The target is the plasmid stabilization system protein ParE from Sphingobacteriaceae.

Target sequence: MSLSIFYTPTAKETLTAVYSFIEGKFGRHSADKFLLKAERTIAVVGKQPFLFRASAIDTQIRIALVTKQCSLFYLVRDSSVHLLFFWDNRQEPI

Starting nanobody, numbered sequentially rather than by an antibody scheme: QVQLVESGGGLVQAGGSLRLSCAASGFTSRIKFMNWFRRAPGKEREFVAAIDTRRGQAFYTDSVQGRFTISRDHAKNTVSLQMNSLRPEDTAVYYCAAITDIDDPNSSYWGQGTRVTVSA

Predicted complex (target, then binder):
Amino acid sequence: MSLSIFYTPTAKETLTAVYSFIEGKFGRHSADKFLLKAERTIAVVGKQPFLFRASAIDTQIRIALVTKQCSLFYLVRDSSVHLLFFWDNRQEPI
Amino acid sequence: QVQLVESGGGLVQAGGSLRLSCAASGFTSRIKFMNWFRRAPGKEREFVAAIDTRRGQAFYTDSVQGRFTISRDHAKNTVSLQMNSLRPEDTAVYYCAAITDIDDPNSSYWGQGTRVTVSA
């Protein structure tokens, strides 16, 4: 039914970074709401790995919309989904 | 239009390291992702690694996680792939690719490839 979900090290780091960014700019309530939406999105990805659009990088790398501002990139395998990173468009360019 | 030139391929023993380089030229300000792909003999091309040009966020296919590192020299529009702990199954032609629109599969540009051979 649902594919196994694996976090890459980068996915863990970027989830924490986006959470901390939202908490600092908009407060803990907003950051907690983001985390809840991220958890719900990951559950959907595990059940329907091809629901969200394919990236131009590769057809098995998909882009889920967590919020209007934050996306989750993930890689689909035969029996698993590998979370690659979370990306929030409000974070400053480096 | 964007042109990509790879370099750094060669023959290396298993357990060894190799560093690939890719130089981008042309309309490079439009590039959103720089990528590495590989094609092993008799197999389809597969994704290896990518880095975004805005924040330098890198990500990898599962089989190279922890062994390969993609990095970008912002000033030179150059991307590199440091390949450590190489295995014979890493033998492939490695291609650099650039994406100008993550939502448009026709927005990709490709280099000519550089050959990597990992001997036992």

All structures and binding outcomes described here are computed predictions, not measurements.

Trial 1 makes the substitution R55L in the binder's CDR2, and predicted binding is essentially unchanged. The arginine lies against target Q91 and I94 and hydrogen-bonds to the backbone of E92, all in the target's C-terminal loop. Leucine keeps only the Q91 contact, and binder R54 loses its hydrogen bond to the target's N89 backbone. A positive charge therefore seems dispensable at position 55. The starting design remains the running best.

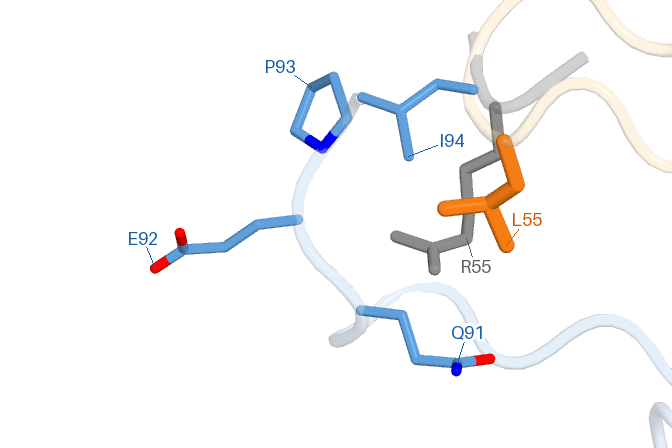
R55L beside target Q91, E92 and I94, with the old side chain gray, the new one orange and target residues blue. Each close-up shows one of several predicted models, with close polar atoms joined by dashes; the discussion ignores those that don't recur across predictions.

Trial 2 tries R55F at the same position, and the predicted effect is strongly negative. The binder can no longer be placed reliably on the target, so there are no new contacts to read. Since leucine is tolerated, hydrophobicity alone is unlikely to be the problem; a rigid ring may fit this loop less well than an aliphatic chain.

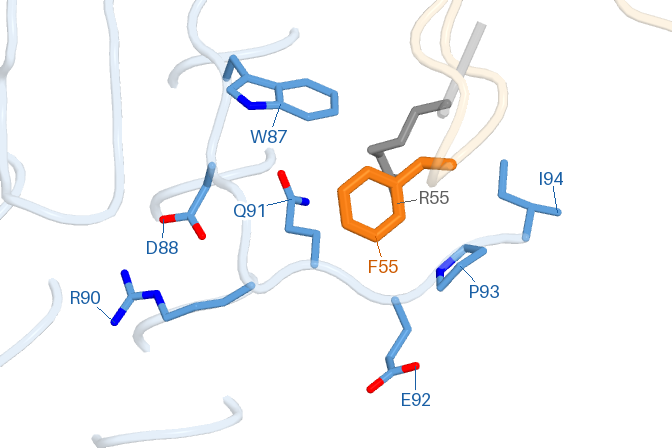
R55F with target W87, D88 and R90 through I94.

Trial 3 combines R54G/R55G/I102V/D104N across CDR2 and CDR3 and ranks far worse. No dependable complex emerges. In the running best, binder R54 contacts target W87, N89 and P93 and hydrogen-bonds to the backbone of N89 and Q91, while binder I102 sits among target S55, I57, I63 and F73. Removing both arginine side chains and shortening the isoleucine could weaken both patches, but the blame cannot be assigned to any one substitution.

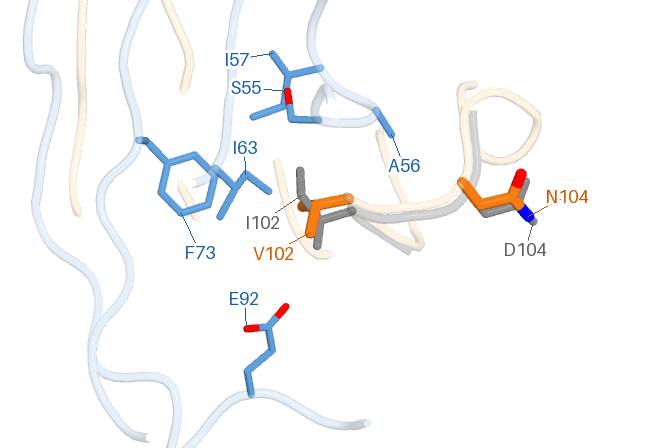
I102V and D104N near target S55, A56, I57, I63 and F73.

Trial 4, F33V/R54S/F59K/D101V, alters all three CDRs and is strongly disfavored by the calculation. Beforehand, binder F33 rests against target I57, F73 and F85, and binder F59 against I57, L84 and F85; binder D101 only grazes target A56. The variant's placement is uncertain. A smaller valine and a charged lysine plausibly suit this hydrophobic surface poorly, although the loss of R54 could matter as much.

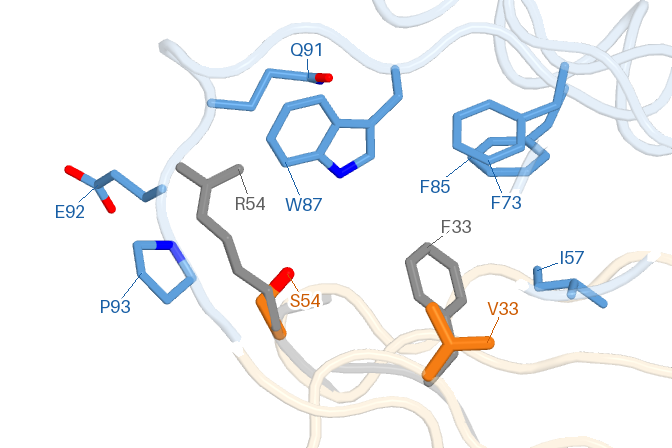
R54S and F33V, overlaid on the earlier design's pose, with target I57, F73, F85, W87 and P93.

Trial 5 introduces D52E in CDR2, and predicted binding is improved. The aspartate scarcely reaches target W87, whereas glutamate settles against it. Because the charge stays the same, the likely benefit is reach: an extra methylene group brings the side chain up to the indole ring. D52E is carried forward into the running best.

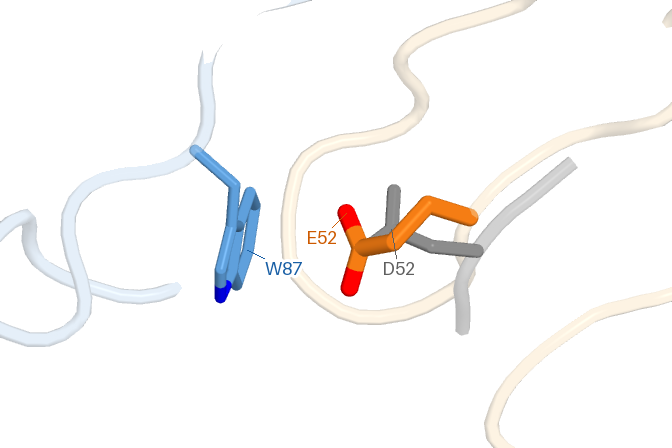
D52E next to target W87.

Trial 6 applies N35L/I102L/D103E/D104Y in CDR1 and CDR3, a set predicted to be very damaging. The binder shifts on the target. Its L102 touches target I63, F73 and W87 but lacks the backbone hydrogen bond that I102 makes with A56, and E103 does not retain the salt bridge from D103 to target R53. Neither L35 nor Y104 finds a lasting partner, and binder F33 and F47 both leave target I57. Which substitution drives the shift is unresolved.

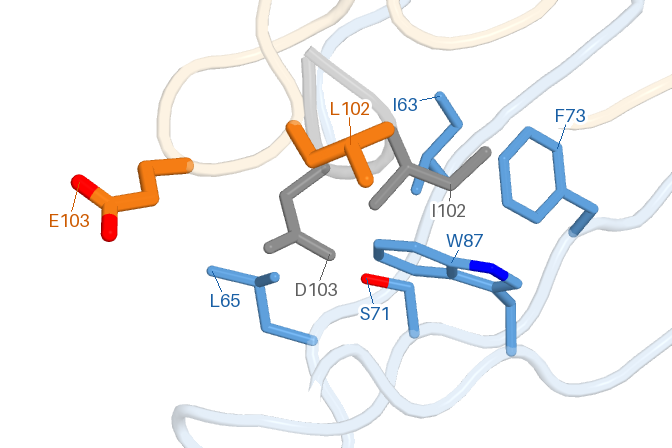
I102L and D103E, with the old binder overlaid on the new pose, near target I63, F73 and W87.

Trial 7 changes CDR3 by I102P alone and ranks better. Proline preserves the backbone hydrogen bond with target A56 and the contact with F73, while giving up those with S55, I57 and I63. The contacts themselves do not explain the gain. One possibility is that the proline ring, which restricts backbone rotation, holds the loop in a suitable shape. The running best now carries D52E/I102P.

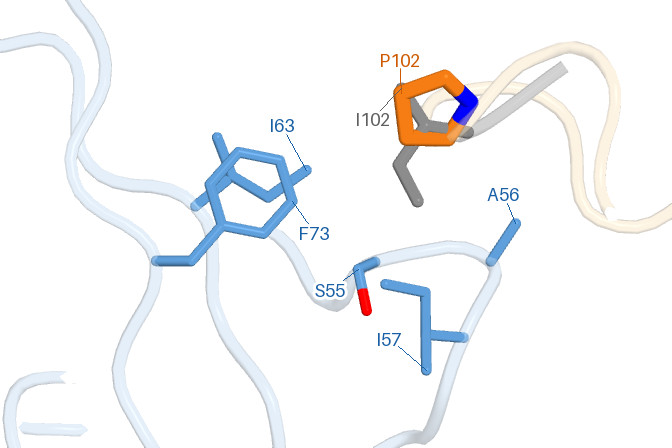
I102P among target S55, A56, I57, I63 and F73.

In trial 8, the CDR2 substitution is E52I, and predicted binding is sharply reduced. In the running best, the glutamate lies against both target F85 and W87; isoleucine keeps only F85. Nearby, binder R54 gains a contact with target E92 but loses hydrogen bonds to the N89 and I94 backbones, and binder R55 leaves Q91. A branched, nonpolar residue here appears to unsettle the way CDR2 meets the C-terminal loop.

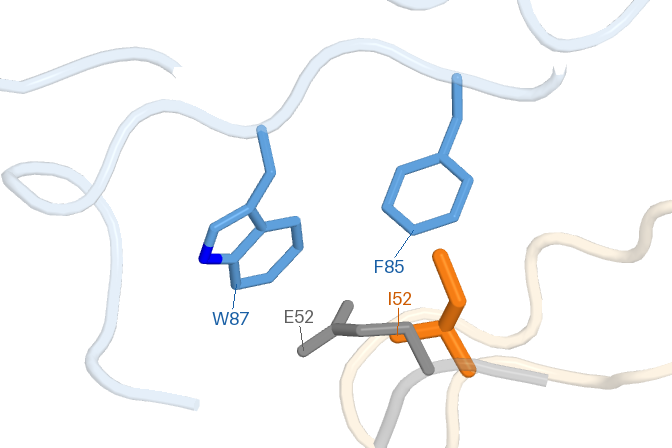
E52I beside target F85 and W87.

Trial 9 places S108V in CDR3, where it is predicted to be tolerated. Serine has no persistent contact with the target, while valine reaches target A56. This small nonpolar contact is apparently too little to move the ranking, and the running best keeps its serine.

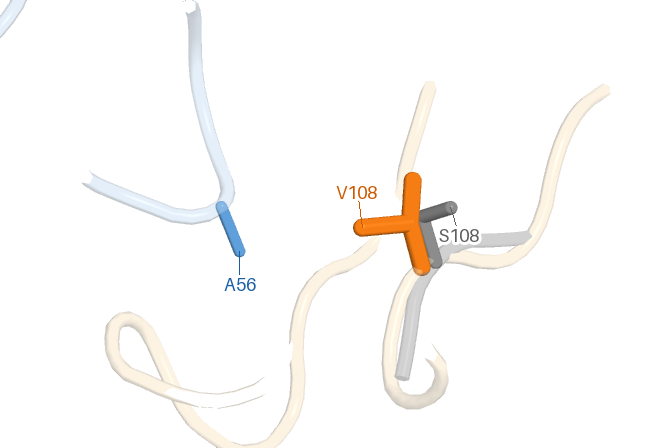
S108V near target A56.

Trial 10, Q57I in CDR2, ranks about level with the running best. The binder's glutamine touches T14 in a target helix, and isoleucine keeps that contact while adding target F85. Meanwhile, binder R54 loses its hydrogen bond to the target's N89 backbone. Gain and loss may offset each other, and the substitution is not kept.

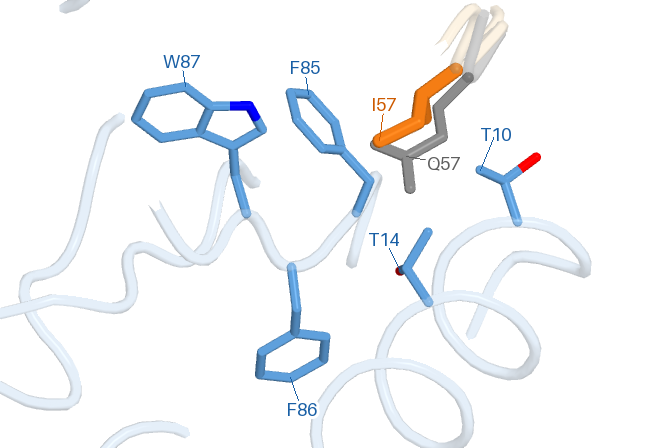
Q57I with target T10, T14, F85 and W87.

Trial 11 makes R55S in CDR2, and the calculation strongly disfavors it. The model yields no trustworthy arrangement of the two proteins. Serine can form hydrogen bonds, but it is probably too short to reach the target's E92 backbone or to lie along Q91 and I94 as arginine does.

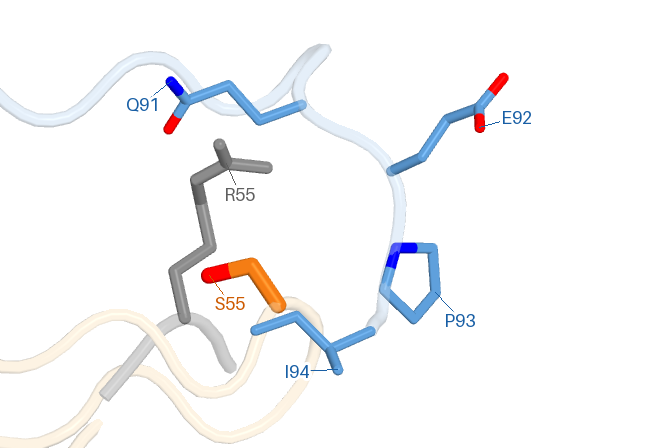
R55S alongside target Q91, E92, P93 and I94.

Trial 12 tests F33I in CDR1, with a large negative predicted effect. Phenylalanine spans target I57, F73 and F85, whereas isoleucine retains only I57. Both side chains are hydrophobic, so the comparison points to size and shape: a broad ring seems necessary to reach the aromatic residues on the target's strands.

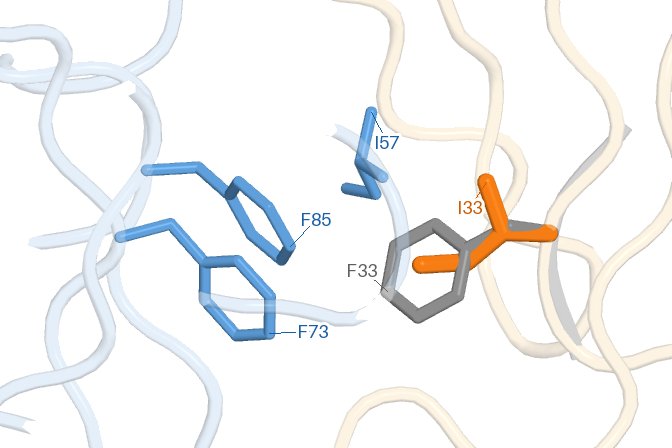
F33I facing target I57, F73 and F85.

Trial 13 puts E52Y into CDR2 and ranks much worse. Glutamate fits against target F85 and W87, but the tyrosine variant has no well-defined binding mode. Aromatic neighbors do not guarantee room for another ring. Together with the aspartate and isoleucine results, this suggests that the site prefers a slender, flexible, polar side chain of sufficient length.

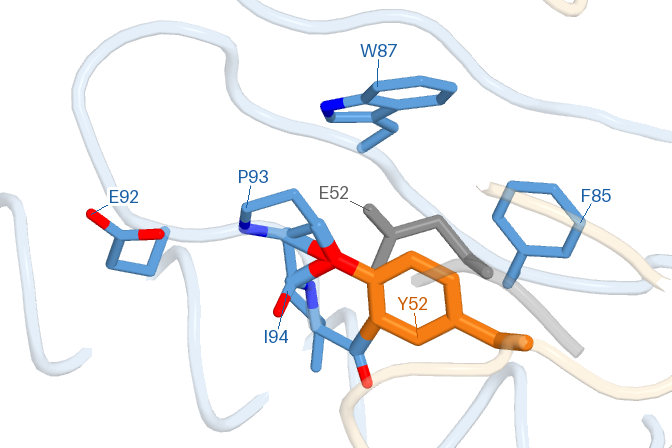
E52Y near target F85, W87 and P93.

With R55G in trial 14, predicted binding is greatly reduced. The binder's position cannot be established with confidence. Glycine leaves no side chain to cover target Q91 or I94, and its backbone freedom may also loosen CDR2. This substitution is part of the set in trial 3, and here it is enough by itself to cause a large predicted loss.

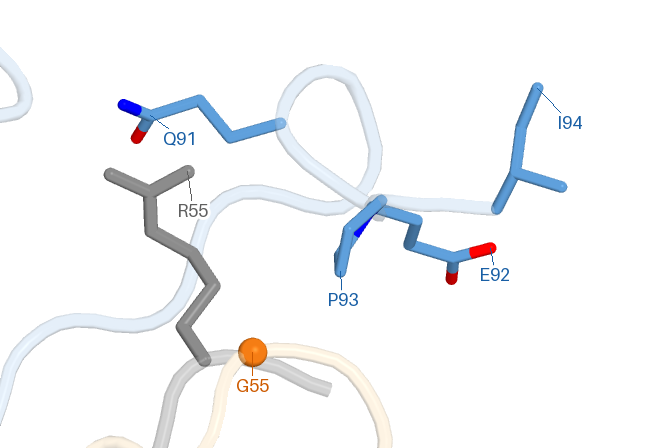
R55G beside the target loop from Q91 to I94.

Trial 15 makes P102Q in CDR3, which is predicted to be highly damaging. Proline supplies a backbone hydrogen bond with target A56 and a contact with F73; with glutamine, no reliable complex is found. A flexible polar residue would both release the loop's constraint and bring an amide to a nonpolar patch, and either could contribute.

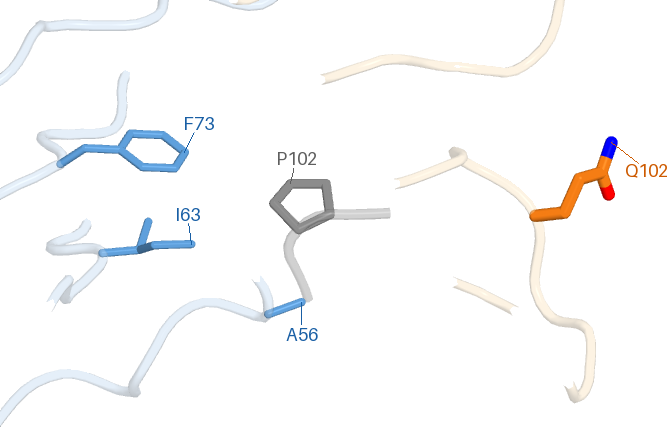
P102Q, overlaid on the earlier design's pose, with target A56, I63 and F73.

Trial 16 introduces D104T, also in CDR3, and the predicted effect is neutral. Aspartate and threonine alike only brush target A56, which suggests that this side chain and its charge contribute little. Binder F59 loses contact with target I57 at no evident cost. The running best stays as it is.

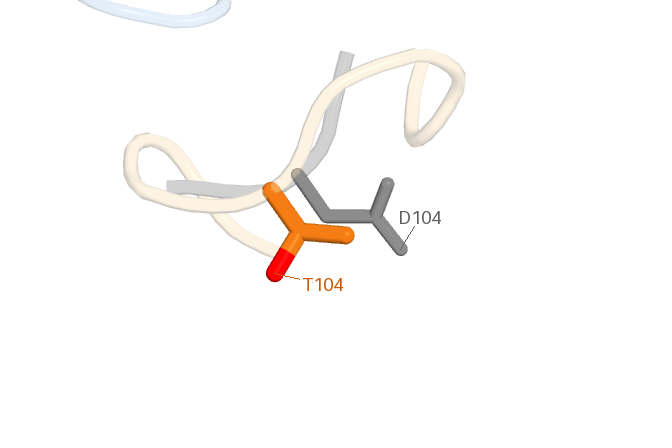
D104T, with no target residue close enough to be drawn.

Trial 17, R55A in CDR2, ranks far below the running best. The arginine's contacts with target Q91, E92 and I94 give way to an unresolved binding mode. Alanine lacks the unusual flexibility of glycine, so a loosened backbone cannot be the whole explanation at this position. A need for a sizable, non-aromatic side chain better fits the variants tried, including the tolerated leucine.

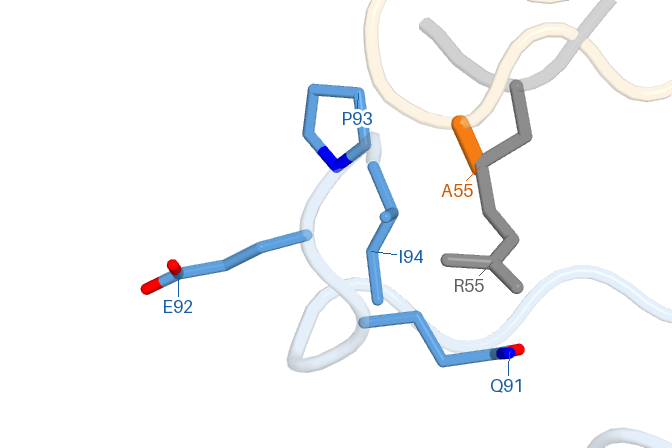
R55A with target Q91, E92, P93 and I94.

Trial 18 combines S29F/I99S/D103W/S108V in CDR1 and CDR3 and is predicted to be advantageous. At binder position 103, the salt bridge to target R53 is replaced by a tryptophan lying against R53 and I63; an indole can suit both an arginine's flat cationic group and a hydrophobic neighbor. Binder S99 gives up the isoleucine's contacts with target A56 and I57, while V108 takes up those same partners. F29, like the serine before it, makes no lasting contact.

Elsewhere, binder K32, N35 and F37 gain contacts with target W87, I57 and D58, respectively, while binder F33 leaves I57 and F47 leaves I57 and D58. No single substitution can take the credit, and S108V alone is neutral in trial 9. All four join the running best.

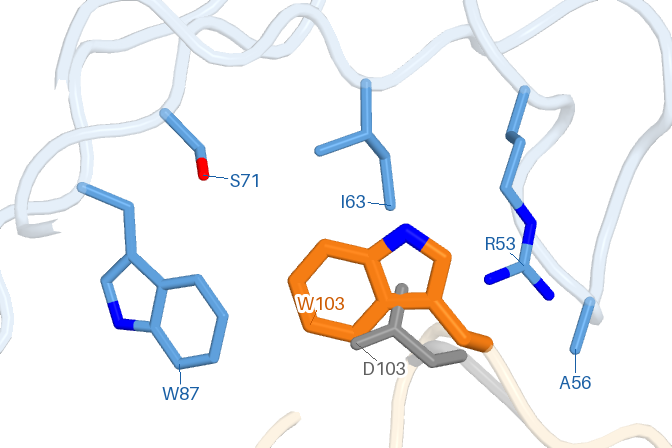
D103W among target R53, A56, I63, S71 and W87.

Trial 19 tests R55S on this updated background, and predicted binding is again much reduced. This time the modeled contacts can be read: serine keeps none of the arginine's interactions with target Q91, E92 and I94. Binder K32 also leaves target W87, E52 leaves F85, and R54 loses its backbone hydrogen bond with I94. A new hydrogen bond from binder D62 to target H82 does not compensate. Position 55 thus seems to help seat the surrounding residues, and the arginine stays.

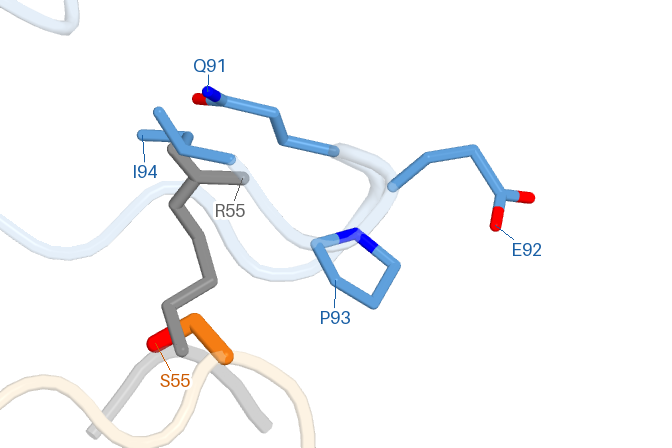
R55S next to target residues Q91 through I94.

The overall best is the design from trial 18, which carries S29F/D52E/I99S/I102P/D103W/S108V. It ranks far better than the starting nanobody, and its interface is predicted with confidence.

Final sequence: QVQLVESGGGLVQAGGSLRLSCAASGFTFRIKFMNWFRRAPGKEREFVAAIETRRGQAFYTDSVQGRFTISRDHAKNTVSLQMNSLRPEDTAVYYCAASTDPWDPNSVYWGQGTRVTVSA

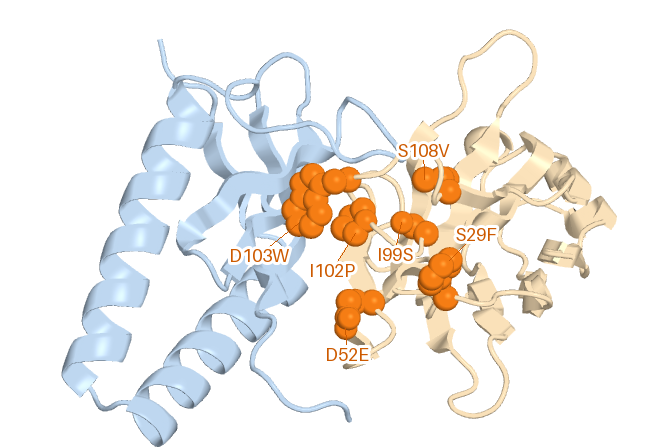
The whole final complex, with the target pale blue, the binder pale orange and side chains that differ from the start as orange spheres.

Against this target, the predictions favor a binder that covers the hydrophobic strand residues I63, F73, L84, F85 and W87 while holding the C-terminal loop. On the strands, they favor an aromatic ring at binder position 33 and glutamate at 52, which in the final model both contacts and hydrogen-bonds to target W87. At the loop, position 55 needs a long or sizable aliphatic chain, as arginine or leucine provides. Binder R54 hydrogen-bonds to that loop's backbone, F59 covers target L84 and F85, and T61 and D62 engage target R77, although none of these is tested alone.

In CDR3, the predictions favor proline at 102, with its backbone bonded to target A56. They also favor tryptophan at 103 against target R53 and I63 and valine at 108 against A56 and I57, but only as part of a set with S29F/I99S. Binder positions 57 and 104 show some latitude. The substitutions to avoid are small residues or phenylalanine at 55, isoleucine or tyrosine at 52, isoleucine at 33 and glutamine at 102. Even on this largely hydrophobic surface, predicted binding appears to depend more on each side chain's reach and shape than on hydrophobicity alone.